The target is the probable chemoreceptor glutamine deamidase CheD from Caldinitratiruptor microaerophilus.

Target sequence: MASGLRTVEVRMGQFRASRDAEVALETSSLGSCVAVALYDPEARVAGLCHILLDRESRFPGGVPERCADFAIPAALAEMVTLGASPERVVAHLAGGGNMFRGVTDPVYDVGSWNVAAAKEVLEALGIPVVTEDVGGSSPRRLRIEVATGHTSVHFPAGRGGA

Starting binder sequence: NIALKIIKKMFKVLENSKDEKEFKKEMKEIGEEIENSDDLDDEQKEELMLVVKIADNKDFDEQIKNLLKQILMDIYMEVVDDEEDEDDEDEQ

The predicted pose of the binder on its target:
Amino acid sequence: MASGLRTVEVRMGQFRASRDAEVALETSSLGSCVAVALYDPEARVAGLCHILLDRESRFPGGVPERCADFAIPAALAEMVTLGASPERVVAHLAGGGNMFRGVTDPVYDVGSWNVAAAKEVLEALGIPVVTEDVGGSSPRRLRIEVATGHTSVHFPAGRGGA
Amino acid sequence: NIALKIIKKMFKVLENSKDEKEFKKEMKEIGEEIENSDDLDDEQKEELMLVVKIADNKDFDEQIKNLLKQILMDIYMEVVDDEEDEDDEDEQ
């Protein structure tokens, strides 16, 4: 659904914020990664995180800063510099799937780790989660339109099955 | 496609290595290949090097292998998505 908006892709391990009414933020394909879209409906400022890793504490000593407990606060901080108020921000979640169907033990379910961490960080920040489309084994993309806050989850353009 | 070749090498290391020293050595060698590649852009290098960095910094166990496989699958999906967006046609 292209409505004349310019899409800014948020790839694995990245986060972005925008107040540009002509922009939509959209993740690349989400496997075990979780996407967190943040929105201030009054200021009309959006953030989007594409999170690979649940917590920095699991990856001490040079683990990239693309963990949920870093990315979400950092995206919120960027939104604030653009005019957002943390008290108005709501969150939308998608992804956190399991692309290896034989892995059913929760100890090995990386997608569920990411979802749980994102929810815990959001709770600590006082940000309500208003939609979620998480788990399962289907890849997804999360899109948020900056002007409206409208979010949608869709699947990657099809290749025929293998 | 250089990225897909590297991804396949990494999957092979994850599936086949039984010894922590061999695993870390093989991943470090792949890391050098990534860093020295002229055919990977900076973003691709950063994503692939995440796998190498985690492998170097964590104990060798099944939980870490599963984490790395999941990350590597996510990278794989981005590479496939990029090829499809560049006029690549895939007939099924």

Every structure and binding outcome here is a computational estimate, and none has been measured.

The first step is K69L+D74N, and its predicted effect on binding is neutral. Both edits sit in the binder's fourth helix. Leu69 leans on the target's Phe100 as the lysine did, while Asn74 keeps the aspartate's hydrogen bonds to the target's Gly31 and Ser32 but loses the one to Cys33. A small polar group seems to serve here even without a charge. The starting design remains the incumbent.

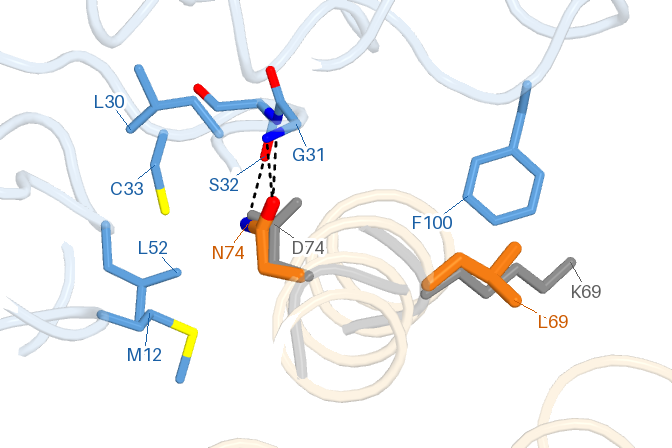
D74N and K69L near the target's Gly31, Ser32, Cys33 and Phe100, with old side chains in gray, new ones in orange and target residues in blue. Throughout, dashed lines are the polar contacts of just the one model drawn; a bond that most other predictions lack is treated as absent in the text.

In the K53I+Q63G variant, the modelled grip on the target is stronger. Ile53, in the third helix, grazes the target's Gly61, where the lysine had no steady partner. Gly63 gives up the glutamine's packing against the target's Tyr108 and Trp113, and the binder's Gln70 gains a hydrogen bond to the Tyr108 backbone. Removing bulk may let the fourth helix settle closer, though either edit could be responsible. This becomes the incumbent.

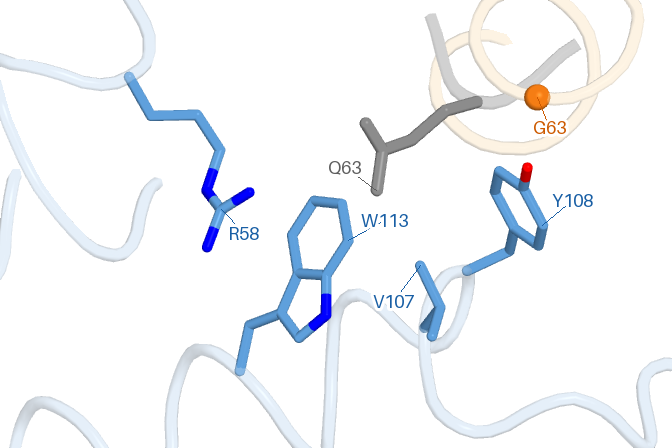
Q63G beside the target's Tyr108 and Trp113.

With G63T+D81Q, predicted engagement of the target wanes. Thr63 restores contact with the target's Tyr108 and Trp113, but the binder's Gln70 loses its hydrogen bonds to that stretch of backbone. Further along the fourth helix, Gln81 still bonds to the target's Ser29 but cannot form the aspartate's salt bridge with Arg141. Either change could be the cost, and both are dropped.

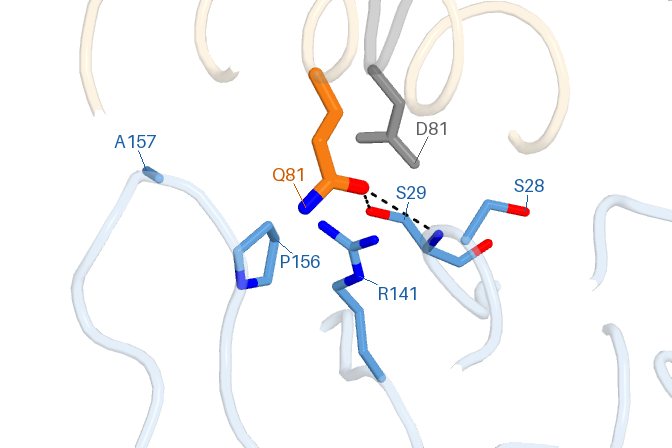
D81Q near the target's Ser28, Ser29 and Arg141.

Built into the incumbent, G63K+D74V is predicted to loosen binding sharply. The variant has no reliable placement on the target, so its contacts can't be read. The binder's Asp74 had been hydrogen bonding to the target's Ser32 and Cys33, which a valine side chain cannot do, and Lys63 adds length where there was no side chain. Neither edit is kept.

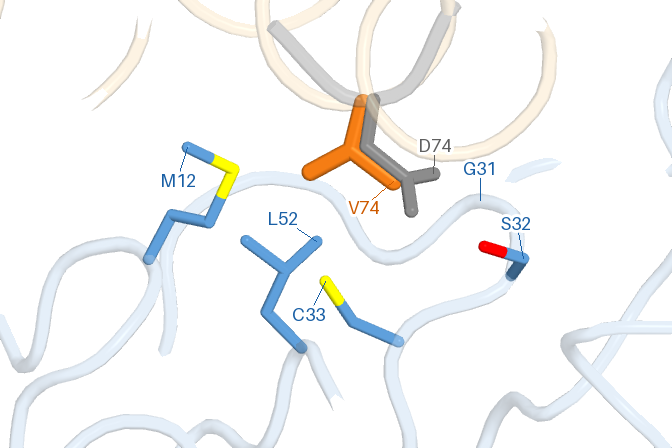
D74V laid onto the earlier design's pose, among the target's Gly31, Ser32, Cys33 and Leu52.

E78Q appears beneficial to binding in the model. Gln78, in the fourth helix, keeps the glutamate's hydrogen bonds to the target's Ser28 and Met12 backbone, and still lies against Arg11 while giving up the salt bridge. The contacts alone don't explain the gain. One possibility is that a neutral amide is easier to bury at the end of such an acidic helix, close to the target's Glu9. The edit joins the incumbent.

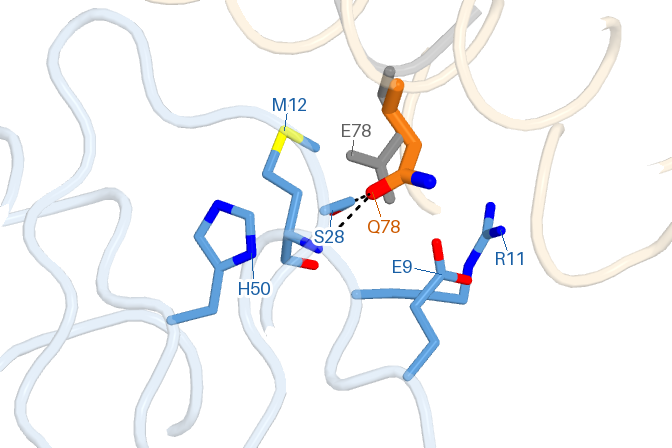
E78Q with the target's Glu9, Arg11, Met12 and Ser28.

Next comes L50D+V80E, whose computed effect on binding is favorable. In the third helix, Leu50 had rested against the target's Leu52, Val63 and Arg66. Asp50 trades the greasy contacts for a salt bridge with Arg66, while position 80 has no lasting partner before or after. The new charge pair is the likelier cause, although it isn't tested alone. Both edits are carried forward.

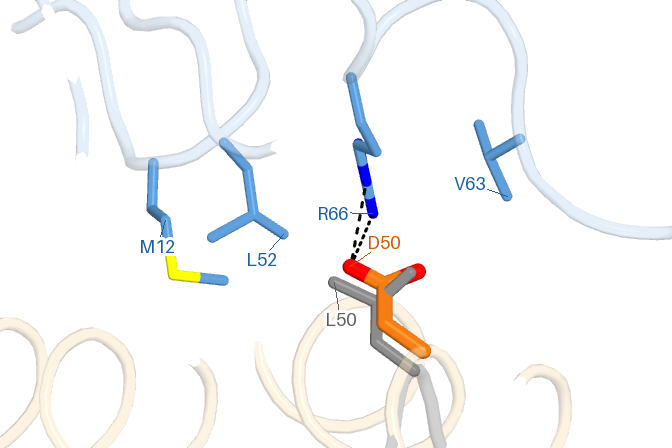
L50D facing the target's Leu52, Val63 and Arg66.

In the Q78E+D81E variant, binding is predicted to be weaker than in the incumbent. Glu78 regains its salt bridge with the target's Arg11. The longer Glu81 pairs with the target's Arg141 but also comes close to the like-charged Glu9. Added salt bridges evidently don't guarantee a gain, and the result fits the earlier preference for glutamine at 78. The incumbent stands.

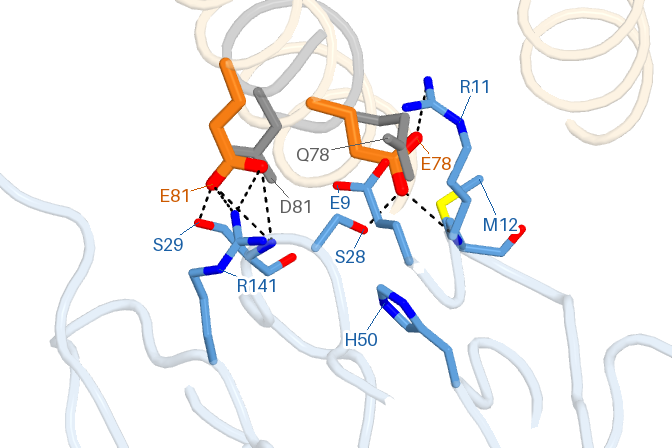
D81E and Q78E near the target's Glu9, Arg11, Ser29 and Arg141.

With E47H, modelled engagement falls off steeply. Glu47, in the third helix, had formed a salt bridge with the target's Arg11 while lying against Met12. His47 still touches Met12 and reaches Arg66, but the bridge is gone, as is the hydrogen bond from the binder's Glu43 to the target's Gln14. This lone edit suggests that the spot between these arginines needs an acid, and Glu47 stays.

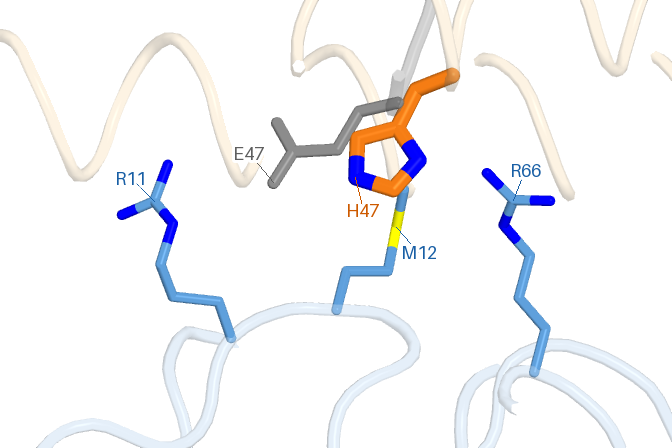
E47H among the target's Arg11, Met12 and Arg66.

Introducing Q70H+M73F is expected to preserve binding. His70 stays against the target's Phe100 and Val110, swapping the glutamine's backbone hydrogen bonds for a bond to Asn98. Phe73 covers the target's Met99 and Phe100 as the methionine did. This patch seems to accept rings without rewarding them, and the incumbent is unchanged.

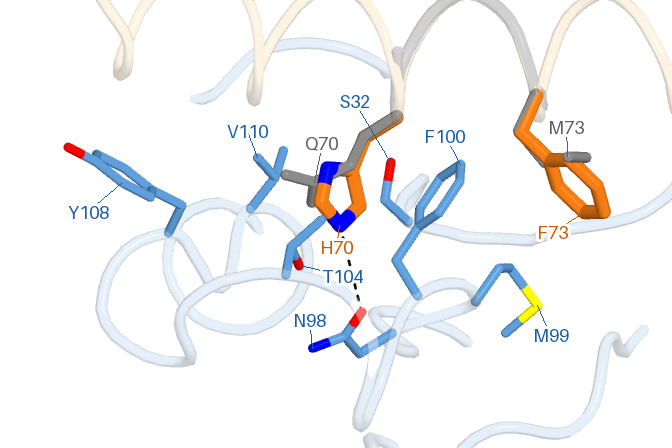
Q70H and M73F against the target's Asn98, Met99, Phe100 and Val110.

N66L+D85E appears inconsequential for predicted binding. The binder's Leu66 meets the target's Tyr108 just as the asparagine did. Glu85, like the aspartate before it, sits near the target's Glu9, so that like-charge pairing remains. Neither edit is adopted.

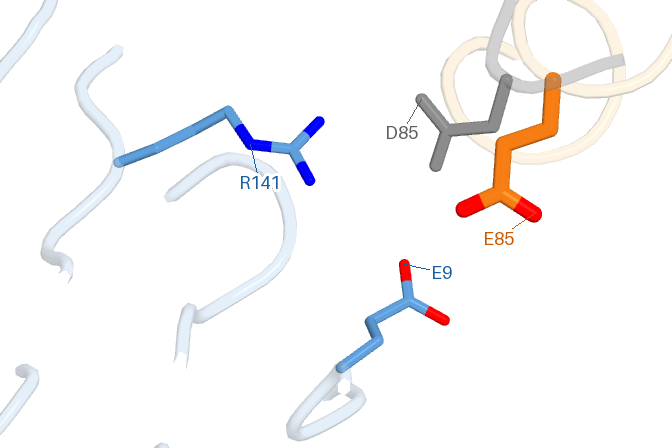
D85E near the target's Glu9 and Arg141.

For I54L+E62A, the computed effect is neutral. Leu54, in the third helix, fills the isoleucine's place against the target's Leu53 and Phe59, which suggests that either branched hydrophobe will do. Ala62 sheds only a glancing contact with the target's Tyr108. The incumbent holds.

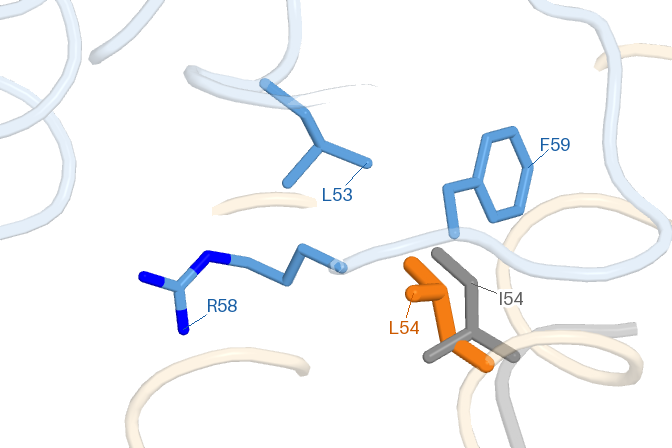
I54L beside the target's Leu53 and Phe59.

The E35Q+K69M variant is predicted to bind about as strongly as the incumbent. Position 35, in the second helix, makes no lasting contact either way. Met69 lies against the target's Phe100, as lysine and leucine do, so a run of side-chain carbons is probably all this contact needs. The edits are set aside.

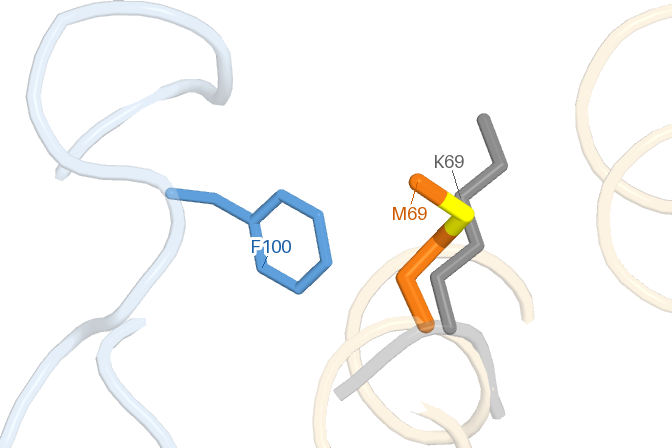
K69M next to the target's Phe100.

With Q70N+D82S, modelled engagement persists essentially unchanged. The shorter Asn70 keeps contact with the target's Phe100 and Val110 but loses the backbone hydrogen bonds, which therefore look dispensable. Ser82 gives up both a salt bridge with the target's Arg11 and an unfavorable approach to Glu9, changes that may cancel. Neither edit is retained.

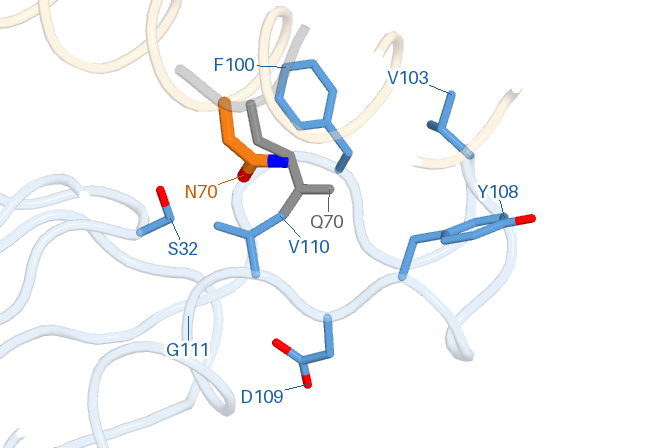
Q70N with the target's Ser32, Phe100, Tyr108 and Val110.

Placed in the incumbent, K58Q is predicted to leave binding intact. The position lies in the loop after the binder's third helix, and both residues hydrogen bond to the backbone of the target's Arg58. The positive charge seems unnecessary, but with nothing gained, Lys58 stays.

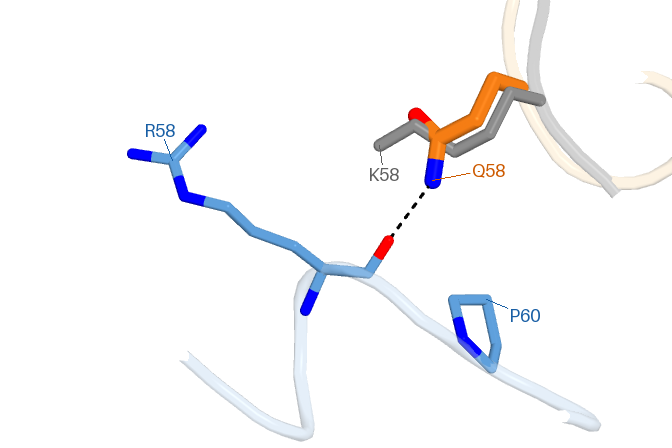
K58Q near the target's Arg58 and Pro60.

E43S+D81F appears detrimental to computed binding. Ser43 still touches the target's Arg11 but loses the glutamate's salt bridge and its hydrogen bond to Gln14. Phe81 cannot make the aspartate's hydrogen bonds to the target's Ser29 and rests on Pro156 instead, and the binder shifts. Both edits remove polar anchors, so the blame can't be assigned, and both are discarded.

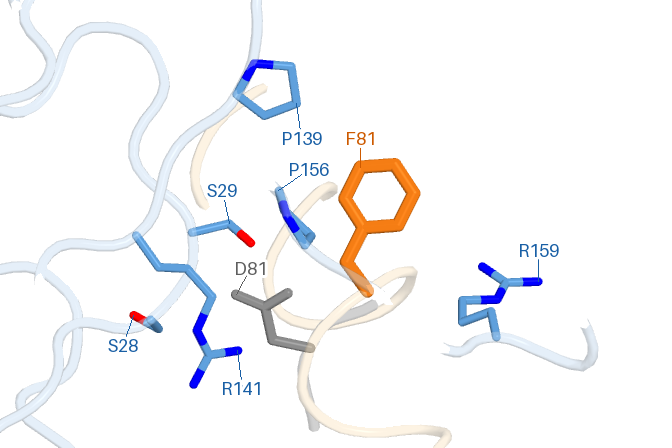
D81F among the target's Ser28, Ser29, Arg141 and Pro156.

For E43A+D74L, the predicted effect is strongly unfavorable. The binder adopts a different pose, with Ala43 brushing the target's Arg159 and Leu74 against Val103. The original links from these positions to the target's Arg11, Gln14, Gly31 and Ser32 are gone. As with valine, a hydrophobe at 74 probably leaves the loop's polar groups without a partner, though losing Glu43 may contribute. The incumbent is kept.

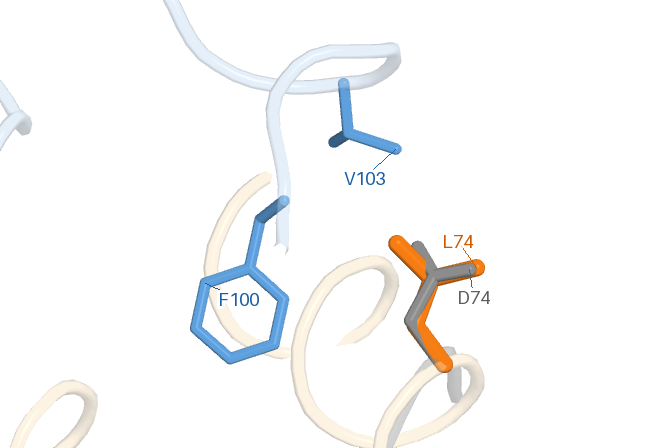
D74L by the target's Phe100 and Val103, with the old binder laid onto the new pose.

In the N57D+D82H variant, expected binding is on a par with the incumbent's. Asp57 loses the asparagine's hydrogen bond to the backbone of the target's Pro60 and touches Gly61 instead. His82 replaces repulsion from the target's Glu9 with a hydrogen bond but forfeits the salt bridge to Arg11. The trades seem to balance, and neither is taken up.

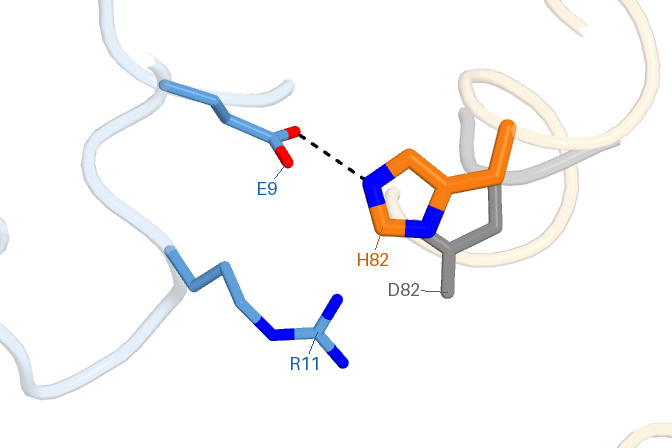
D82H with the target's Glu9 and Arg11.

With I53T+E84D, predicted engagement holds steady. Thr53 skims the target's Gly61 and Gly62 as the isoleucine did, so this position doesn't seem to need a strong hydrophobe. Asp84 picks up a salt bridge with the target's Arg159 to no evident benefit. The incumbent stays.

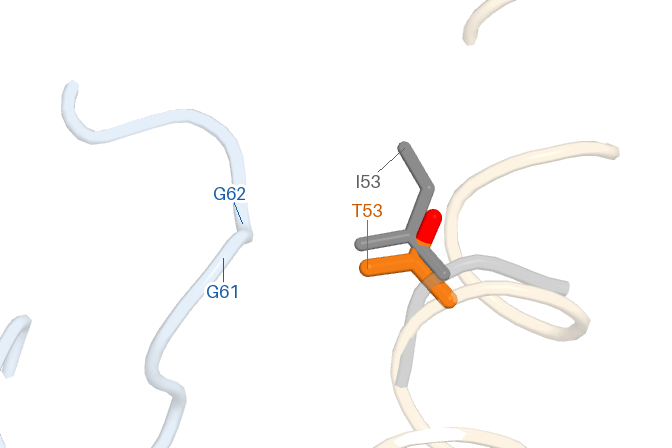
I53T beside the target's Gly61 and Gly62.

The best design overall carries L50D+K53I+Q63G+E78Q+V80E. It has a confidently modelled interface and is predicted to bind far better than the starting design.

Its sequence: NIALKIIKKMFKVLENSKDEKEFKKEMKEIGEEIENSDDLDDEQKEELMDVVIIADNKDFDEGIKNLLKQILMDIYMQVEDDEEDEDDEDEQ

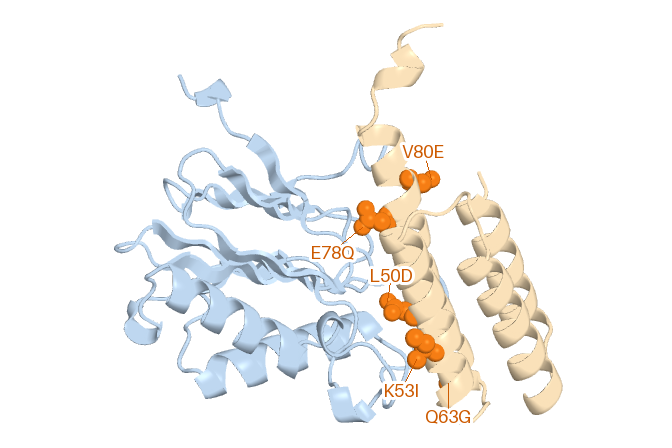
The final complex, with the target in pale blue, the binder in pale orange and side chains that differ from the start as orange spheres.

Against this target, the predictions favor a binder whose third helix offers acids to the target's arginines. Glu47, facing Arg11, has the clearest support, since replacing it alone with histidine is very costly. Asp50 toward Arg66 and Glu43 toward Arg11 and Gln14 also look useful, though both are tested only alongside other edits.

Along the binder's fourth helix, the predictions favor polar side chains that fit the target's stretch from Ser28 to Cys33: aspartate or asparagine at 74, neutral glutamine rather than glutamate at 78, and a short aspartate at 81. Glycine looks best at 63, opposite the target's Tyr108 and Trp113. The evidence at 63, 74 and 81 also comes from paired edits.

Around these anchors, the binder's Ile54 and Leu67 cover the target's Phe59, while Phe11, Lys69, Gln70 and Met73 surround its Phe100. The swaps tried at 54, 69, 70 and 73 make little predicted difference, so that packing seems forgiving. The modelled results argue against hydrophobes at 74, larger residues at 63 or 81, removing the acids at 43 or 47, and adding negative charge near the target's Glu9 just to gain a salt bridge.